Designing a minibinder against a RimJ/RimL family N-acetyltransferase

The target is a RimJ/RimL family protein N-acetyltransferase from Bacillales, or possibly one domain of it. Its site combines a glutamate-rich helix bearing a tryptophan, a neighbouring helix, strands with aromatic side chains, and flanking loops.

Target sequence: MSTIELKNGNKAIIRRAVVEDAEQLLTLSQSIIEEGNYMVTSPGELNITVDEEKQWIGEHIDSPGFAIFVAEIDTKIVGFINFQNGSRKNIEHSGSFGMSVEKYTRELGIGQSLIRVLLEWAQNNSLIEKVGLSVFADNHRAIQIYKKFGFEVEGRRKKEIKKSDGQYIDDILMYRFV

Starting binder, 73 residues: DVAALFEEVMRGFSPEQRRFFRRNQRRYAREFERLSDRAREIFRRYAADLAESKSEEELDRKVQAFLYRMSQR

Folding the sequences together gives this model.
């Protein structure tokens, strides 16, 4: 658990998720989907049960190459980051993360703090040597932040996402060693 | 292998559930190819819950919820 000071002077807590976070994580995930920026359409997002979310969180607690961290301000979860490594011996050294941050707190440094905590966890985890992610090619701000943390491009999936306006977006694969 | 994983998960299904799942197996397999090896292995733990589904719609909903949460996207 770590306490950080945000750009606006407020304090945030970065901590491991617990299964009791399920309702707040679903609410956050739903709000990000409703915003619609930089995401794949999910036809089933309204139908994930609290028990299913608890099970998902539990998988991240029980697996030594998995992690899930939350950011909270005044007990409200405003972001999370989750990591999953490979299951077989020859690929367990590598994994990838996903991250979500509430729209109204994105300029406060929450995402950068979540990335920092995940990378510190990975550096101290003897199983993990490579951390990866994917990001929409037009999400220039996220790509710039990842490059600041030492991530490099290792691939590009062409026309991977079709936006609601009919335009296509490439999906960029980034990585770093730890 | 995704095909072997699906056969293991279907072991507890009713004949009706197996027919539905096999009809959709190609669609599901495309989505599962994007998941990590660990996420695919975890799907085995969902076999009993999937078999308890009360309709084809509920079975599909559970598969889609799993895919959404494990995709990290």

The binder meets the site mainly through its third and fourth helices. All structures and binding outcomes here are computed, not measured. Each step changes the reference, meaning the best design so far, and is compared with it.

1. D1->M changes the binder's N-terminus, which has no lasting target contact, and E41->R changes a helix 3 residue that grazes target S87. One would expect this variant to bind more weakly than the reference. It cannot be placed on the target with confidence, so contacts offer no explanation and neither change can be singled out. Both are dropped.

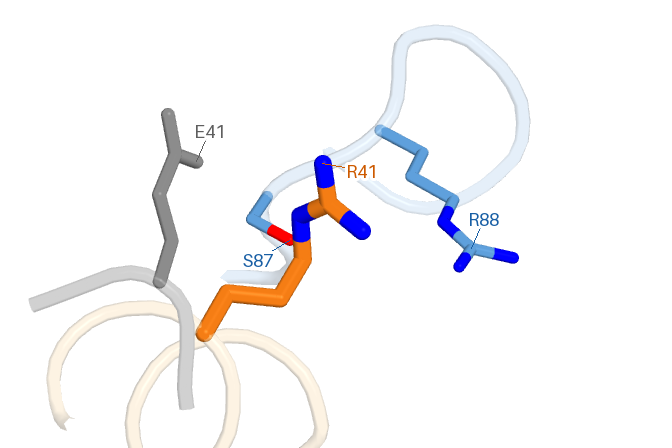
E41->R beside target S87 and R88, with the old side chain gray, the new one orange and target residues blue. Here and below, any dashes link polar atoms that lie close in one sampled model; a bond that most other predictions lack is treated as absent in the text.

2. Y68->A removes a helix 4 ring that rests against target I33 and I48. The predicted effect is affinity-reducing. Alanine only brushes target L46. New contacts elsewhere, including a hydrogen bond from binder Y46 to target Q55, apparently cannot make up for uncovering the two hydrophobic isoleucines. Tyrosine stays.

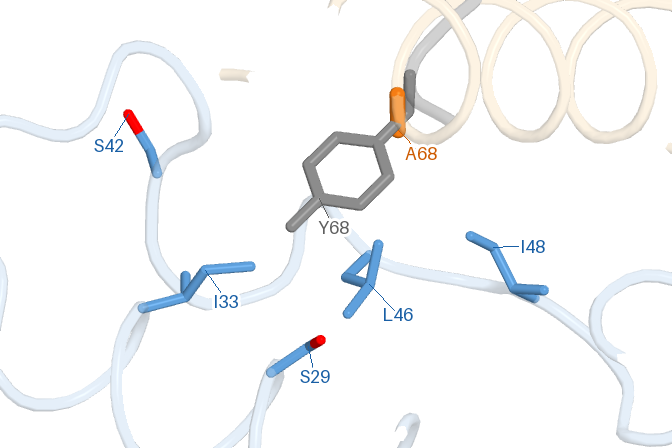
Y68->A with target I33, L46 and I48.

3. Y46->F takes the hydroxyl off a helix 3 residue lying against target Q55, and K62->R alters a helix 4 residue that just reaches target E52. Judged against the reference, the modelled hold on the target is looser. Phenylalanine scarcely meets target Q55, and arginine engages target E52 no better than lysine. Position 46 may prefer a polar tip, though the changes are not separated. Neither is kept.

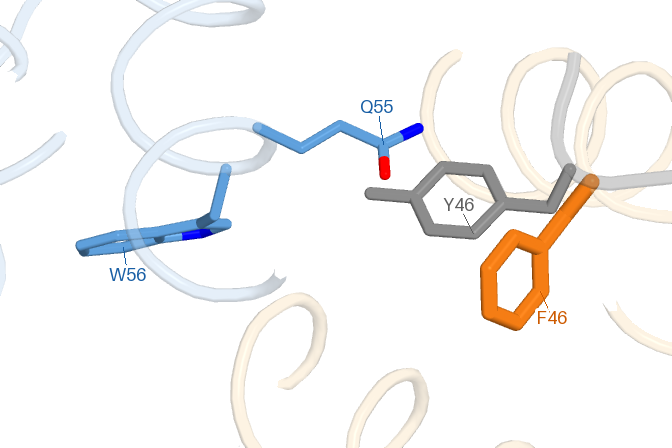
Y46->F with target Q55 and W56.

4. I42->F enlarges a helix 3 residue touching target E59 and F66. Q72->R replaces a helix 4 glutamine that hydrogen-bonds to target N82 and S96 and lies against Q84 and F97. Weaker binding is expected than for the reference. Phenylalanine keeps the same partners, while R72 turns to target S29, E53 and W56. Binder R69 loses its bonds to target S29 and E53, suggesting that the arginines compete, and binder R45 loses its salt bridge to target E59. The reference stands.

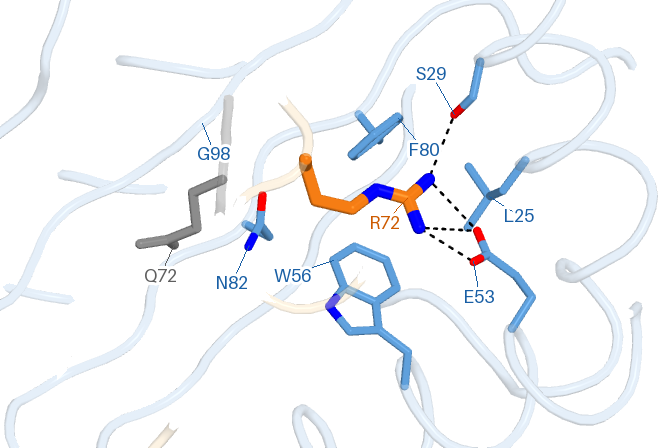
Q72->R with target S29, E53, W56 and N82.

5. R61->N shortens a helix 4 arginine that forms a salt bridge with target E52, lies against target N47 and hydrogen-bonds to its backbone. The change is predicted to be strongly affinity-reducing. No reliable bound arrangement emerges. Asparagine probably lacks the reach and charge to tie the target's loop and acidic helix to the binder. Arginine stays.

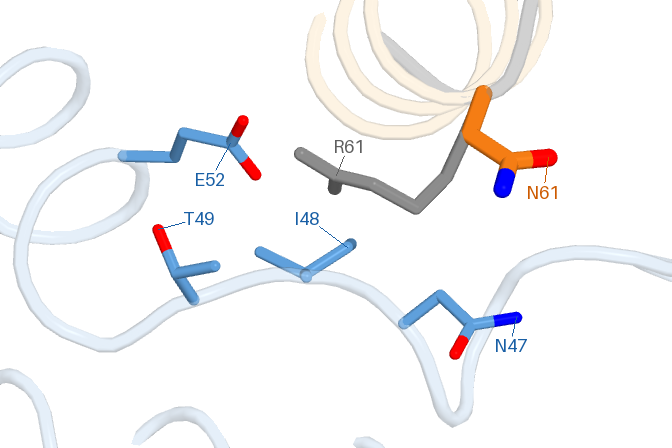
R61->N, laid onto the earlier design's pose, with target N47, I48, T49 and E52.

6. Y46->F and Q72->R are combined, altering the contact with target Q55 and the hydrogen bonds to target N82 and S96. Against the reference, the computed hold is far looser. The variant's placement is too uncertain to read contacts from. Each change has now appeared in two unfavorable pairs, but neither is tested alone. Both are discarded.

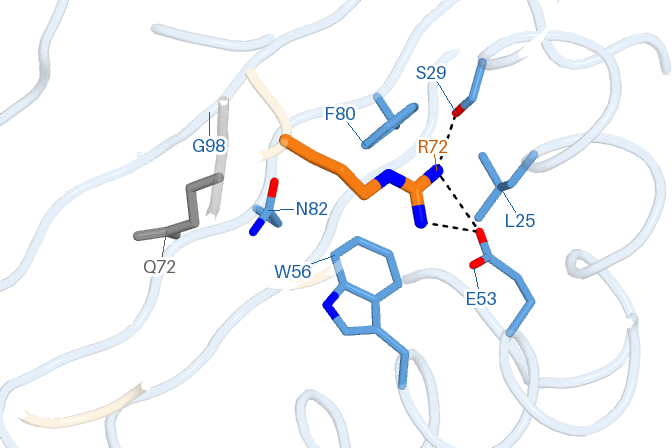
Q72->R with target S29, E53, W56, F80 and N82.

7. M70->W puts a large ring on helix 4, where methionine touches only target W56. One would expect tighter binding than with the reference. Tryptophan keeps that partner and also reaches target E59, H60, F66 and Q84. Its broad indole likely fills space between the target's helix and strands, burying aromatic surface that methionine leaves open. This variant becomes the reference.

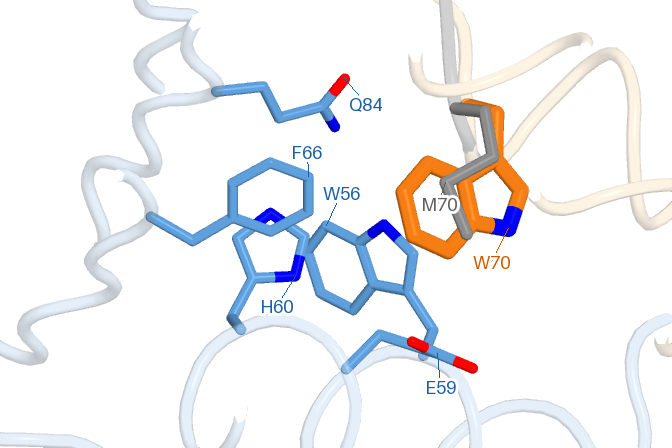
M70->W with target W56, E59, H60, F66 and Q84.

8. R38->L and Y46->E both lie on helix 3, where the arginine contacts target F66 and S87 and hydrogen-bonds to N85, and the tyrosine rests on target Q55. The pair is predicted to be strongly affinity-reducing. Leucine retains target F66 but loses the N85 bond, while glutamate hydrogen-bonds to target Q55. Both changes make the binder more negative near an acidic helix, a plausible shared cost. Neither is carried forward.

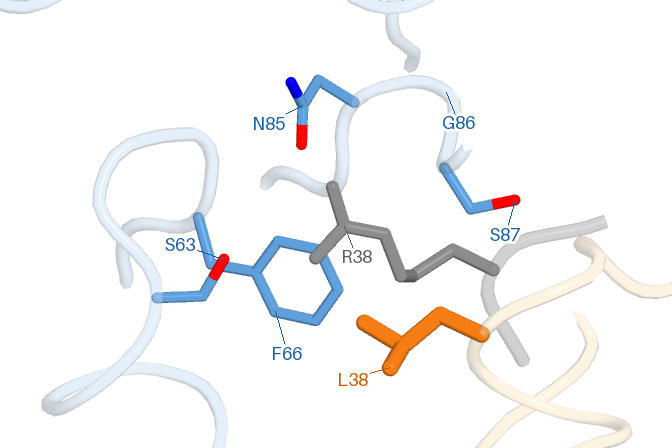
R38->L with target S63, F66, N85 and S87.

9. D37->E lengthens a helix 3 residue that pairs with target R88, hydrogen-bonds to S87 and touches I91. I42->K adds charge where isoleucine meets target F66. The modelled hold is much looser than the reference's. E37 keeps the salt bridge but loses its other partners. K42 leaves target F66 to pair with target E59, which binder R45 gives up. Lysine may thus sacrifice hydrophobic contact merely to replace an existing salt bridge, though its effect is not isolated. The pair is dropped.

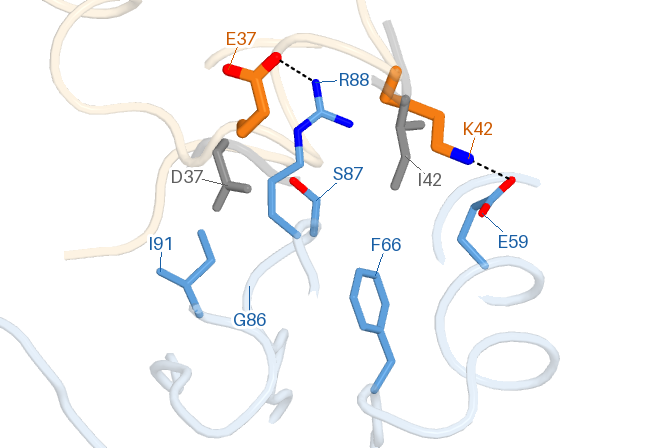
D37->E and I42->K with target E59, F66, S87, R88 and I91.

10. R61->Y puts an aromatic ring in place of the helix 4 arginine that holds target N47 and E52. Far weaker binding is expected than for the reference. Tyrosine finds no stable partner, and binder W70 loses touch with target H60 and F66. As with asparagine, the likely problem is losing a long, positive side chain, for which bulk is no substitute. Arginine is retained.

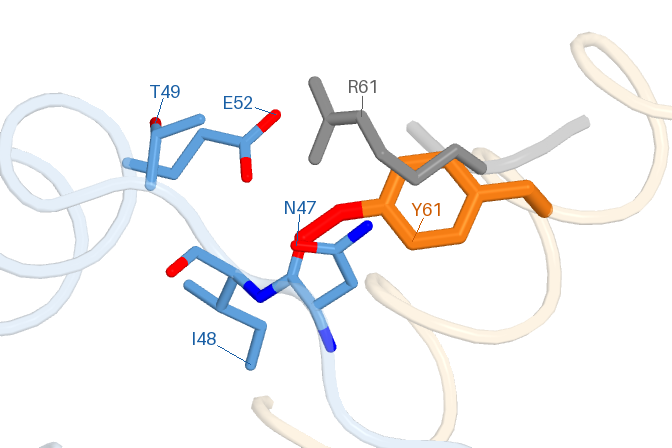
R61->Y with target N47, I48, T49 and E52.

11. Y46->L replaces the ring beside target Q55, and R61->H replaces the arginine bonded to target N47 and E52. The prediction for this pair is affinity-reducing. The binder docks differently, with L46 against target N47 and I48, and H61 against target M39. Histidine, short and mostly neutral, probably cannot maintain arginine's links, although the new arrangement obscures each change's share. The reference is unchanged.

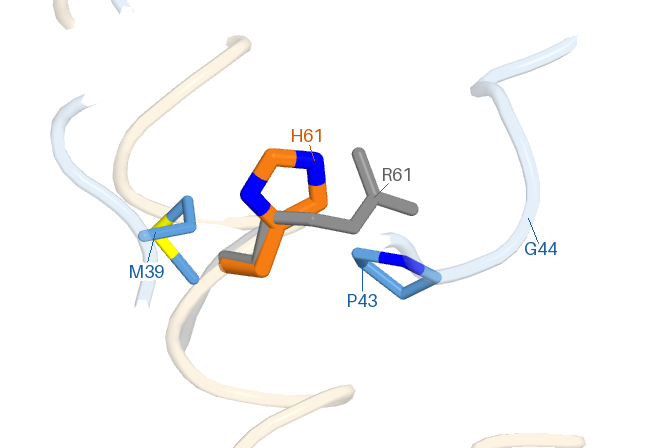
R61->H, with the old binder laid onto the new pose, near target M39, P43 and G44.

12. D37->E again alters the residue contacting target S87, R88 and I91. R69->L replaces a helix 4 arginine that bonds to target S29 and E53 and lies along I48 and W56. Judged against the reference, the predicted hold is firmer. E37 keeps only its salt bridge to target R88. L69 nestles against target I48, E52 and W56, preserving a backbone hydrogen bond to W56. Binder R73 now bonds to target S29, and binder Q72 moves to target V40 and T41. Leucine may suit this partly hydrophobic patch while freeing polar partners for a neighbour, but the credit belongs to the pair. Both enter the reference.

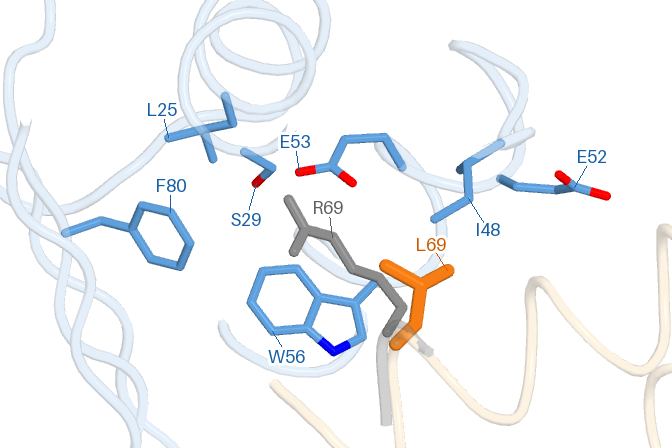
R69->L with target S29, I48, E52, E53 and W56.

13. V63->I slightly enlarges a helix 4 residue with no persistent target contact. One would expect this variant to bind about as tightly as the reference. Isoleucine does not engage the target either, which probably explains the indifference. Valine stays.

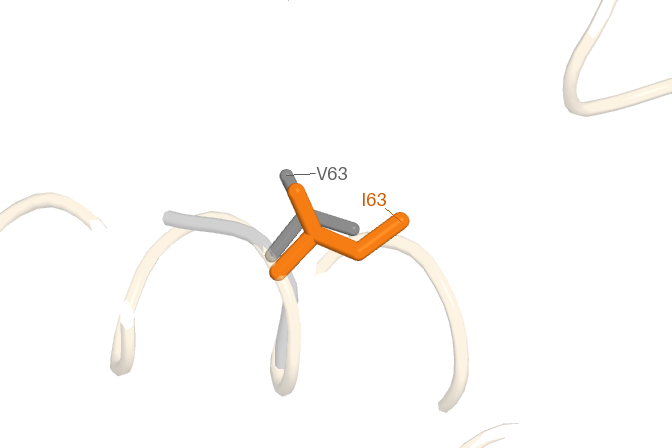
V63->I, with no target residue close enough to be drawn.

14. Y46->R replaces the helix 3 tyrosine, which now both touches and hydrogen-bonds to target Q55. S71->G trims a helix 4 residue without a steady partner. Together they are predicted to be affinity-enhancing. Arginine preserves both interactions with target Q55, glycine stays unengaged, and binder R38 gains a salt bridge to target E59. Extra positive charge near the acidic helix is a plausible reason, though glycine could contribute by relaxing the end of helix 4. Both join the reference.

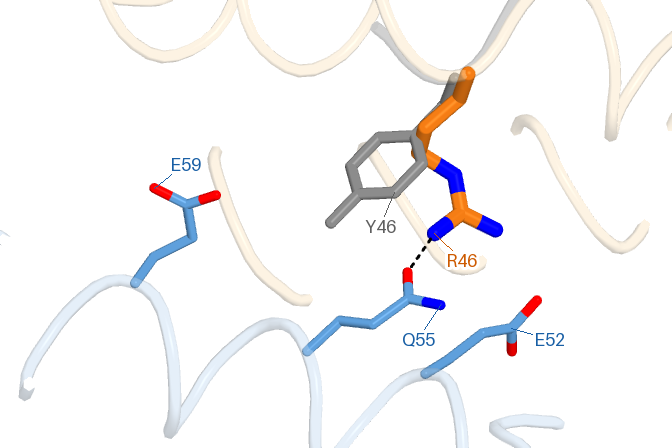
Y46->R with target E52, Q55 and E59.

15. R38->S shortens a helix 3 residue contacting target E59, S63 and F66. R73->S shortens the C-terminal residue, which bonds to target S29 and E53 and lies on W56 and F80. The computed hold is about as firm as the reference's. The binder shifts: S38 touches target F66 and bonds to the backbone of N85 and S87, while S73 bonds to target N82 and Q84 and touches F97. These new hydrogen bonds may offset the lost salt bridges. The reference is kept.

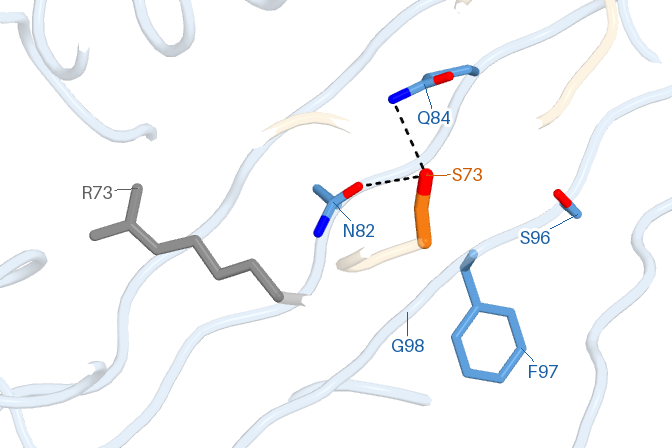
R73->S, with the old binder laid onto the new pose, near target N82, Q84 and F97.

The best design overall comes from step 14 and carries D37->E, Y46->R, R69->L, M70->W and S71->G. It is predicted to bind far better than the starting binder, and its interface is modelled with confidence.

Final sequence: DVAALFEEVMRGFSPEQRRFFRRNQRRYAREFERLSERAREIFRRRAADLAESKSEEELDRKVQAFLYLWGQR

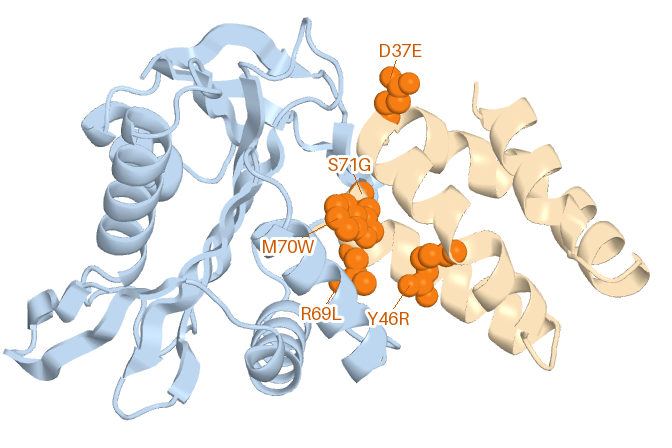
The final complex, with the target pale blue, the binder pale orange and side chains that differ from the start as orange spheres.

For this target, the predictions favor a hydrophobic face on binder helix 4, secured by R61 reaching to target N47 and E52. Single changes support arginine at 61, a large side chain such as tyrosine at 68 over target I33 and I48, and tryptophan at 70 against target W56 and F66. Leucine at 69 extends that face, though its evidence comes from a pair.

On helix 3, the predictions favor positive, hydrogen-bonding side chains facing the acidic helix, with binder R45 at target E59 and binder R46 at target Q55. The best design also keeps isoleucine at 42, an acid at 37 for target R88, and binder R34 for target E160, although none is tested alone. Binder positions 38 and 73 tolerate serine together, and 63 tolerates isoleucine.

The predictions most clearly disfavor replacing binder R61 or cutting binder Y68 down to alanine. Paired changes also argue, less directly, against leucine at 38, phenylalanine or lysine at 42, nonpolar or acidic residues at 46, and arginine at 72, where it may compete with binder R69 for the same partners.